A binder for this site on a VOC domain-containing protein faced a mixed chemical problem. The strands offered methionines, aromatic rings and branched hydrocarbon side chains, while the neighboring loops set charged groups among prolines. Covering the nonpolar surface could mean burying charges that need water or a partner.

Target sequence: MNRPIHFEIPAEKPERAMRFYEKVFGWKFERWGGPMEYWTINTGTSEPGINGGLMTRRDPAQPCVNTMDVADLDATVGIVEGAGGQCVVPKMPIPGIGWLAYFKDTEGHIFGAMQADPAAK

Starting nanobody: QVQLVETGGGLVQAGGSLRLSCAASGRTSRIKVMAWFRQAPGTEREFVALIFKGGDAYYADSVKGRFVISRDNDKNMAYLQMNSLKSEDTAIYYCGASDEHILFFMEHPNPYDYWGQGTQVTVSS

A model of the two together, with the target as the first chain:
């Protein structure tokens, strides 16, 4: 809990980026269902590591983003704001997976937090 | 801040067409994405279409091929051309806008910072 569990890579040319990471690290990509261009990244199953996502970059300022695993996302919002951060995308459901929100830290960097909940809708 | 005003709603016969407009005013230079959502009575807001500042557009499956979103960045306008309208398209249509850099999961309403008051579209059979 409270550890990075997911990373997100925005890519100008997603297919080029996916070929790169497949060749270099053997990562596997799967198209996520929905209207937006998003792929899940499986980086492995047998050794410690984290999985991620890749999406089309739509703004030059889109950063790579780390997402932390949290027990209580509503509580996390309060802790982040009390520590000088800012919630920039309010808690939203990722159906079948959990609840996700995005924040800025005190340096202006974007990060995410996810509360696992298979019942999220 | 940013204010959004929708126009163009009304009553239309099934199979007909309607064009919605969304005018953005205020600090509009930072807007990265504009979108249309809709809400029928007793439901949550439903994604319809979105368009990024660069012109790339995405649609809900239920409207793909029938609706076209466009934007005029110089006039700070977004448009939704609705063709081949069906009774199930009846809803209040809301314009949303976001100036955040994250720009994924934009089919959810949560990333949108600004909303209009909505315009009613009623499709009669």

All structures here were computed, and each change in binding reflects a model's assessment of the predicted interface, not a measurement. Residues are numbered sequentially along each chain, without an antibody numbering scheme. Substitutions always refer to the nanobody and were made on the template, the best design so far.

The first variant was K32F+F52Y+L103V. In CDR1, K32 formed a salt bridge with target D59. F52 in CDR2 lay against target M36 and R58, and L103 in CDR3 against target R58 and Q62. On this prediction, the combination would make binding much weaker. No reliable pose emerged. Losing the charge pair may have contributed, but the substitutions could not be separated.

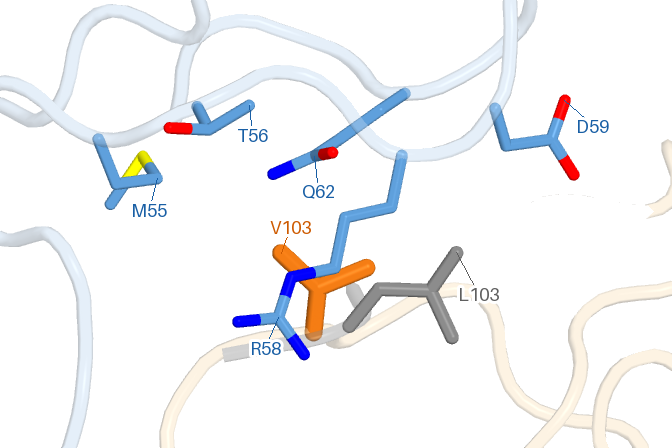
L103V near target M55, R58, D59 and Q62, with the old side chain gray, the new one orange and target residues blue. In every panel, a dashed line is a polar contact in that particular model; only those that persist from model to model count as bonds in the text.

F52Y+H101I+P111Q paired the same CDR2 substitution with changes in CDR3, where H101 touched target A61 and P111 rested on target V89 and M92. After these substitutions, predicted affinity was far lower. The model could not place the nanobody with confidence, leaving no contacts to explain why.

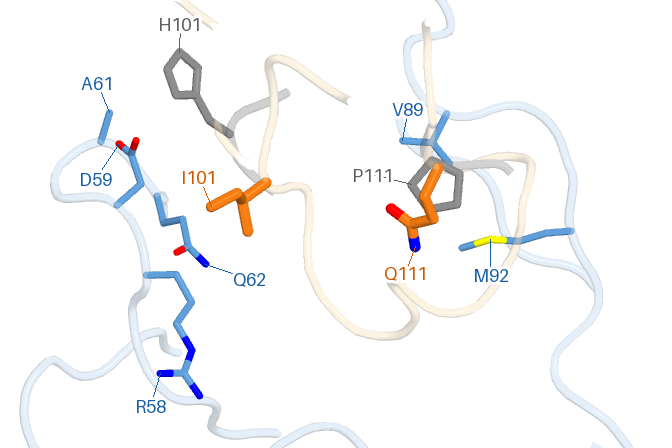
H101I and P111Q near target A61, Q62, V89 and M92.

F104W+F105M+H108L altered the middle of CDR3. F104 contacted target E8, M55 and Y102; F105 sat among target Y38, M92, I94 and L100; and H108 touched target M92. The result was modelled as a far looser binder than the template, with no dependable pose. The replacements were all hydrophobic, which suggested that nonpolar character alone was insufficient.

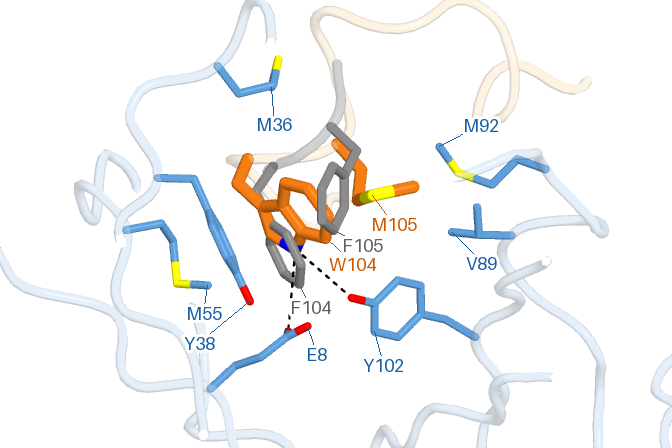
F104W and F105M near target E8, Y38, M55, M92 and Y102.

In F52Y+I102L, the CDR3 change affected an isoleucine that lay against target Y102 and I110 and hydrogen-bonded through its backbone to target Q62. Taken together, the pair appeared to disfavor binding strongly in the model. Its placement was uncertain. Leucine branches farther from the backbone than isoleucine and may have fitted less well.

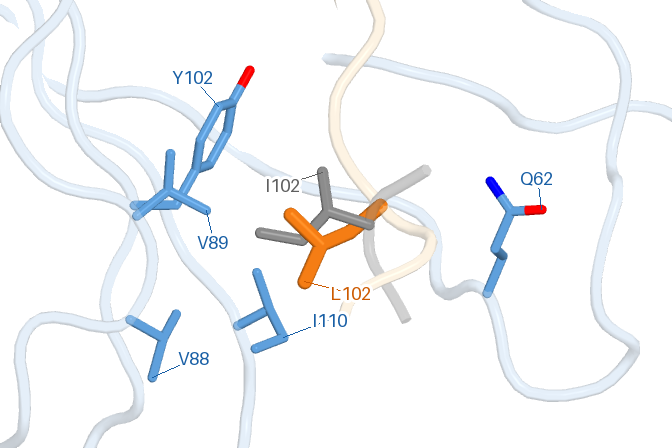
I102L, overlaid on the template's pose, near target Q62, Y102 and I110.

F52Y+I102L+F105Y also added a hydroxyl to the ring beside target M92, I94 and L100. This variant was expected to bind much less tightly than the template, and again lacked a credible pose. Since the other substitutions had already fared poorly together, little could be learned about F105Y.

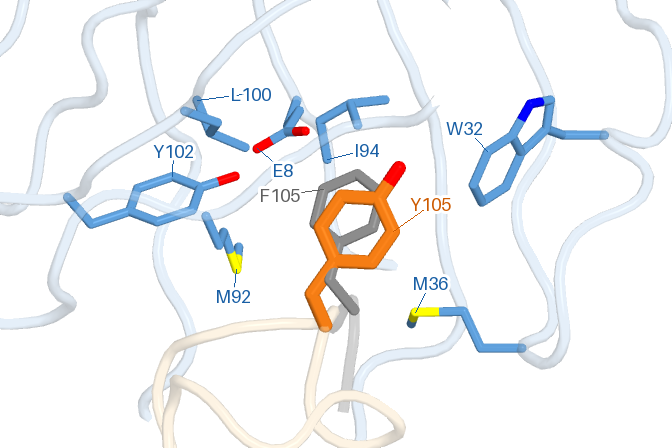
F105Y near target M92, I94 and L100.

H101K+L103Y+H108F replaced the CDR3 residues touching target A61, target R58 and Q62, and target M92, respectively. By this calculation, binding would be far weaker. No pose was trustworthy, though a bulky tyrosine at 103 might have crowded the loop.

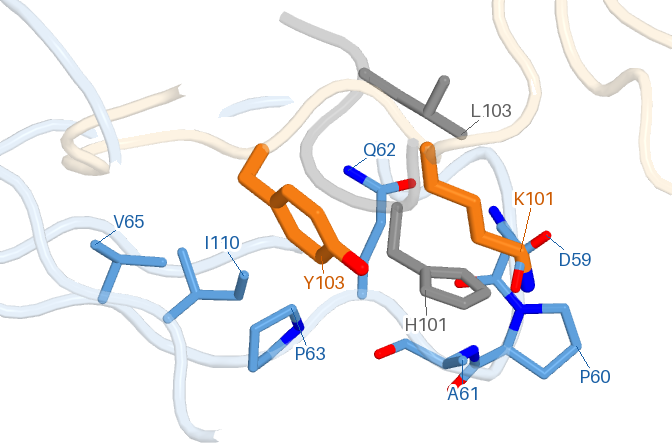
L103Y and H101K, overlaid on the template's pose, near target D59, A61 and Q62.

D56N+Y59P changed CDR2, where D56 formed a salt bridge with target R58 and Y59 only grazed target P35. Afterward, computed affinity was much lower, and the binding geometry was unresolved. Asparagine removed the negative charge and proline restricted the backbone; either could have been costly.

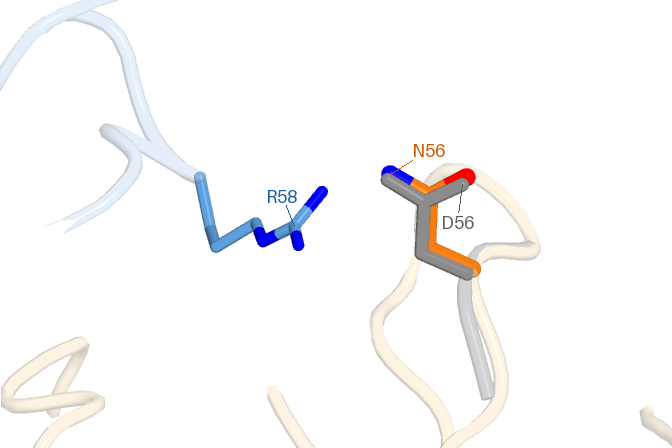
D56N, overlaid on the template's pose, beside target R58.

L103G+P111Q+D113N removed the leucine side chain lying on target R58 and Q62, replaced the proline on target V89 and M92, and neutralized a CDR3 aspartate that had no steady target contact. The resulting nanobody was predicted to be a tighter binder and became the template.

G103 only brushed the target, Q111 kept the proline's partners, and N113 still made no lasting contact. The larger changes were nearby. H101 left target A61 for R58 and Q62, hydrogen-bonding to the latter, while I102 lost its backbone bond to target Q62 and F104 left target E8. Glycine's small size and flexibility may have let the loop resettle, although no substitution could be credited individually.

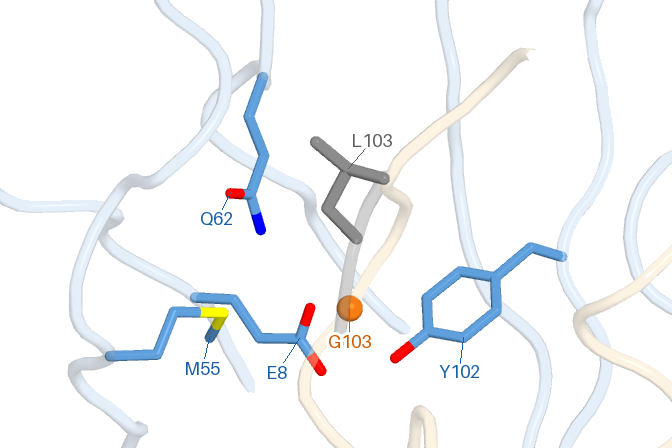
L103G near target E8, M55, Q62 and Y102, with the earlier binder overlaid on the variant's pose.

Y58W+F104D was built on this new template. Y58 in CDR2 lay along target M36, E37 and R58, hydrogen-bonding to E37 and R58, while F104 now nestled against target W32, Y38 and M55. As a pair, the substitutions appeared strongly unfavorable to modelled binding, and no convincing pose was found. Tryptophan lacks tyrosine's hydroxyl, and aspartate in a nonpolar patch would probably pay heavily for shedding water.

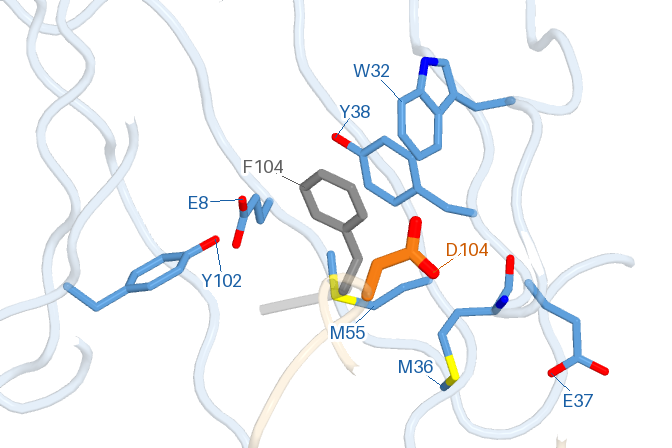
F104D, overlaid on the template's pose, near target W32, Y38 and M55.

F52D+Y59H+F105P replaced the ring on target M36 and R58, the tyrosine skimming target P35, and the ring now on target M92, I94 and P95. This variant was expected to bind less tightly than the template. D52 formed a salt bridge with target R58, but D56 lost its own, and L50 lost contact with target M36. H59 had no steady contact, and P105 kept target M92 and I94 but not P95. Despite a new backbone hydrogen bond from F104 to target Y102, the design seemed to have swapped one charge pair for another while giving up nonpolar coverage.

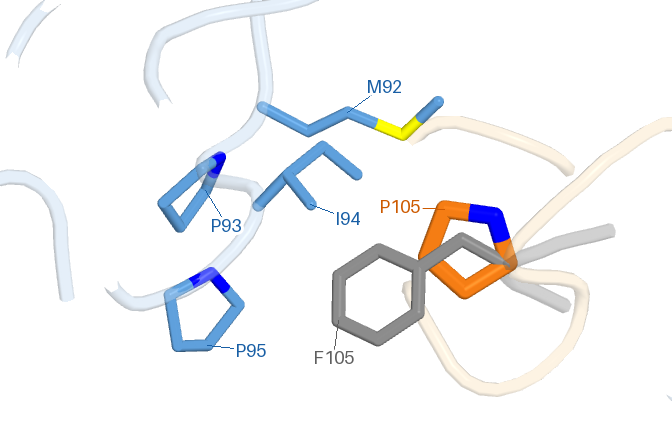
F105P near target M92, P93, I94 and P95.

L50F+F52M exchanged neighboring CDR2 side chains that both touched target M36, with F52 also reaching target R58. On this prediction, the exchange would weaken binding greatly. Without a firm pose, crowding at 50 and loss of the flat ring at 52 remained only possible explanations.

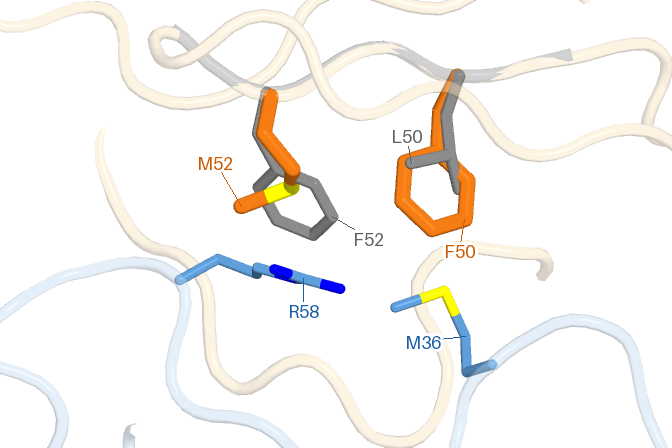
F52M and L50F, overlaid on the template's pose, near target M36 and R58.

F104W+E107D enlarged the ring against target W32, Y38 and M55 and shortened the CDR3 acid resting on target P35. After these substitutions, predicted affinity was about the same, so the template was retained. Both new residues kept their predecessors' partners. The patch around 104 apparently had room for a larger aromatic group in this background.

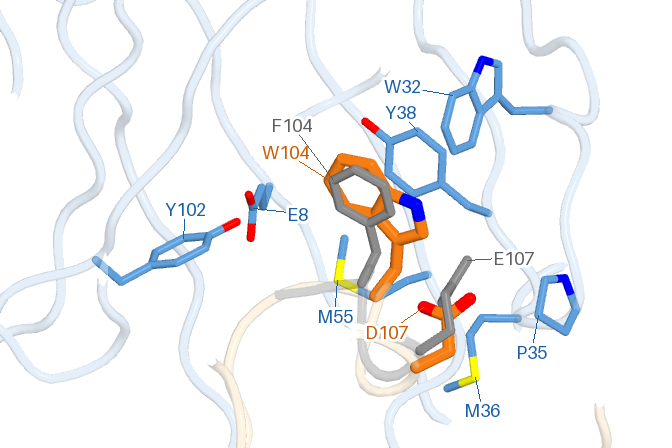
F104W and E107D near target W32, P35, Y38 and M55.

E107L+H108M put hydrophobic side chains in place of the glutamate on target P35 and the histidine on target M92 and P93. The product was modelled as a much looser binder than the template and could not be placed reliably. Although they touched nonpolar residues, these positions may have needed polar groups facing the solvent.

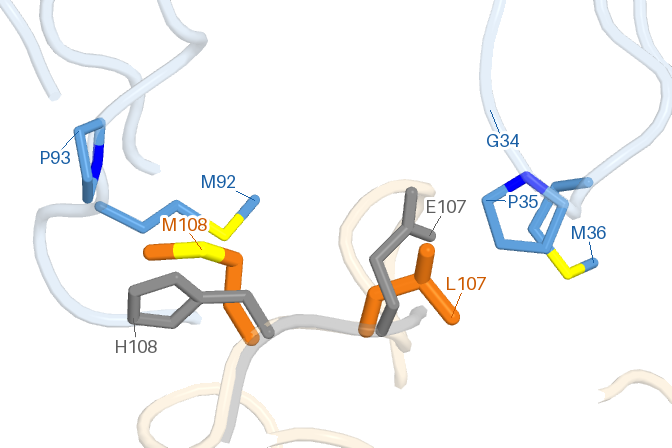
H108M and E107L, overlaid on the template's pose, near target P35, M36, M92 and P93.

D56Y+Y59Q replaced the aspartate paired with target R58 and the tyrosine at the edge of target P35. Together, they appeared to disfavor binding sharply in the calculation, leaving the pose in doubt. As with D56N, loss of the salt bridge was a plausible cause, but position 59 had changed both times.

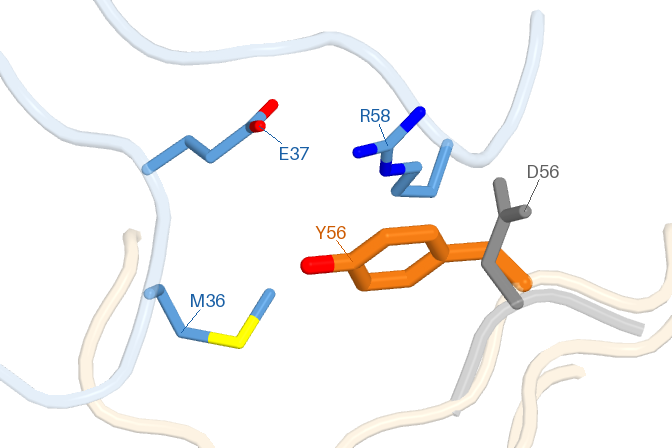
D56Y near target M36, E37 and R58.

I102L+F104P+F105Y altered the hydrophobic core of the CDR3 contact. I102 lay on target V88, V89, Y102 and I110, F104 on target W32, Y38 and M55, and F105 on target M92, I94 and P95. This variant was expected to bind far less tightly than the template. It adopted a different pose, with L102 at target D59, P104 on target M55 and Y102, and Y105 among target M36, V89, M92 and Y102. The original side chains had probably helped to hold the loop in place.

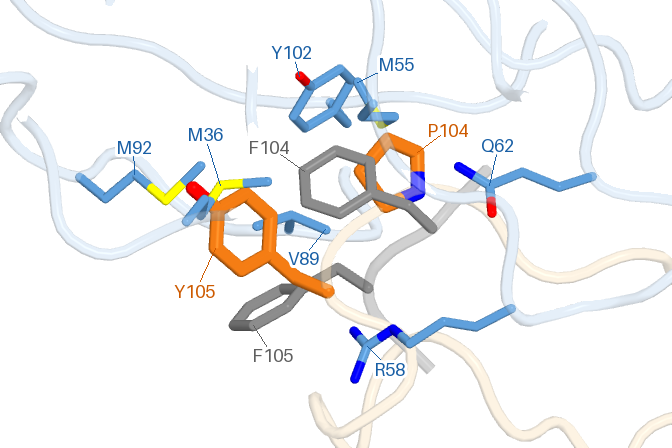
F104P and F105Y near target M55, M92 and Y102, with the earlier binder overlaid on the variant's pose.

F52Y+H101I added a hydroxyl to the ring on target M36 and R58, and replaced the histidine that lay against target R58 and Q62 and hydrogen-bonded to Q62. On this prediction, the pair would make binding much stronger, and it was carried forward. Y52 lay against target R58 alone, while I101 kept both partners without the hydrogen bond. The contacts did not readily explain so large a gain.

The earlier F52Y+H101I+P111Q variant had fared very poorly, yet differed from this one only in lacking L103G and D113N. The value of these substitutions therefore depended on the rest of CDR3, perhaps because the resettled loop gave position 101 different neighbors.

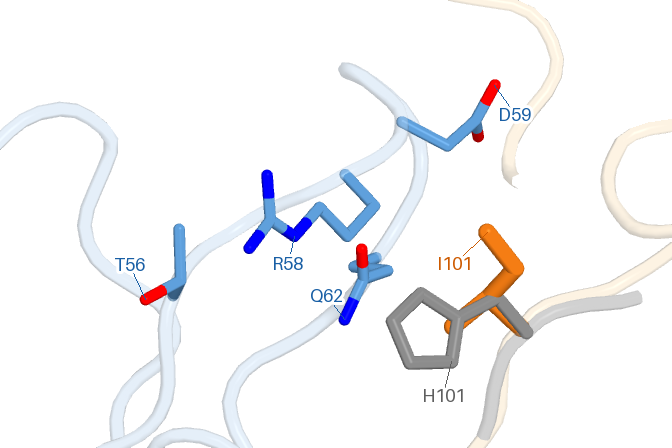
H101I near target R58, D59 and Q62.

The best design overall was thus F52Y+H101I+L103G+P111Q+D113N, with a confidently modelled interface and much stronger predicted binding than the starting nanobody.

Final sequence: QVQLVETGGGLVQAGGSLRLSCAASGRTSRIKVMAWFRQAPGTEREFVALIYKGGDAYYADSVKGRFVISRDNDKNMAYLQMNSLKSEDTAIYYCGASDEIIGFFMEHPNQYNYWGQGTQVTVSS

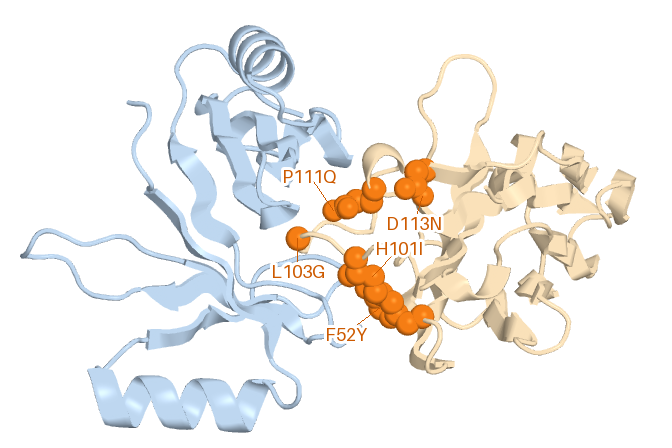
The whole final complex, with the target pale blue, the binder pale orange and side chains that differ from the start as orange spheres.

For this target, the predictions favored a hydrophobic CDR3 core: isoleucine at 102 against target V88, V89, Y102 and I110; phenylalanine or tryptophan at 104 against target W32, Y38 and M55; and phenylalanine at 105 against target M92, I94 and P95. Glycine at 103 accompanied the preferred loop arrangement, in which I101 and Y52 both met target R58.

Around that core, the favored design paired K32 with target D59, D56 with target R58 and E100 with target K104. Y58 hydrogen-bonded to target E37 and R58, N110 bonded to the backbone of target P90 and K91, and F47, L50 and M106 covered target M36.

The predictions argued against removing the salt bridges at 32 and 56, putting charge or proline at the aromatic anchors, and making 107 and 108 hydrophobic. Because substitutions always came in groups, these cautions apply most firmly to the combinations tested, and a substitution that disappointed on one template could still suit another.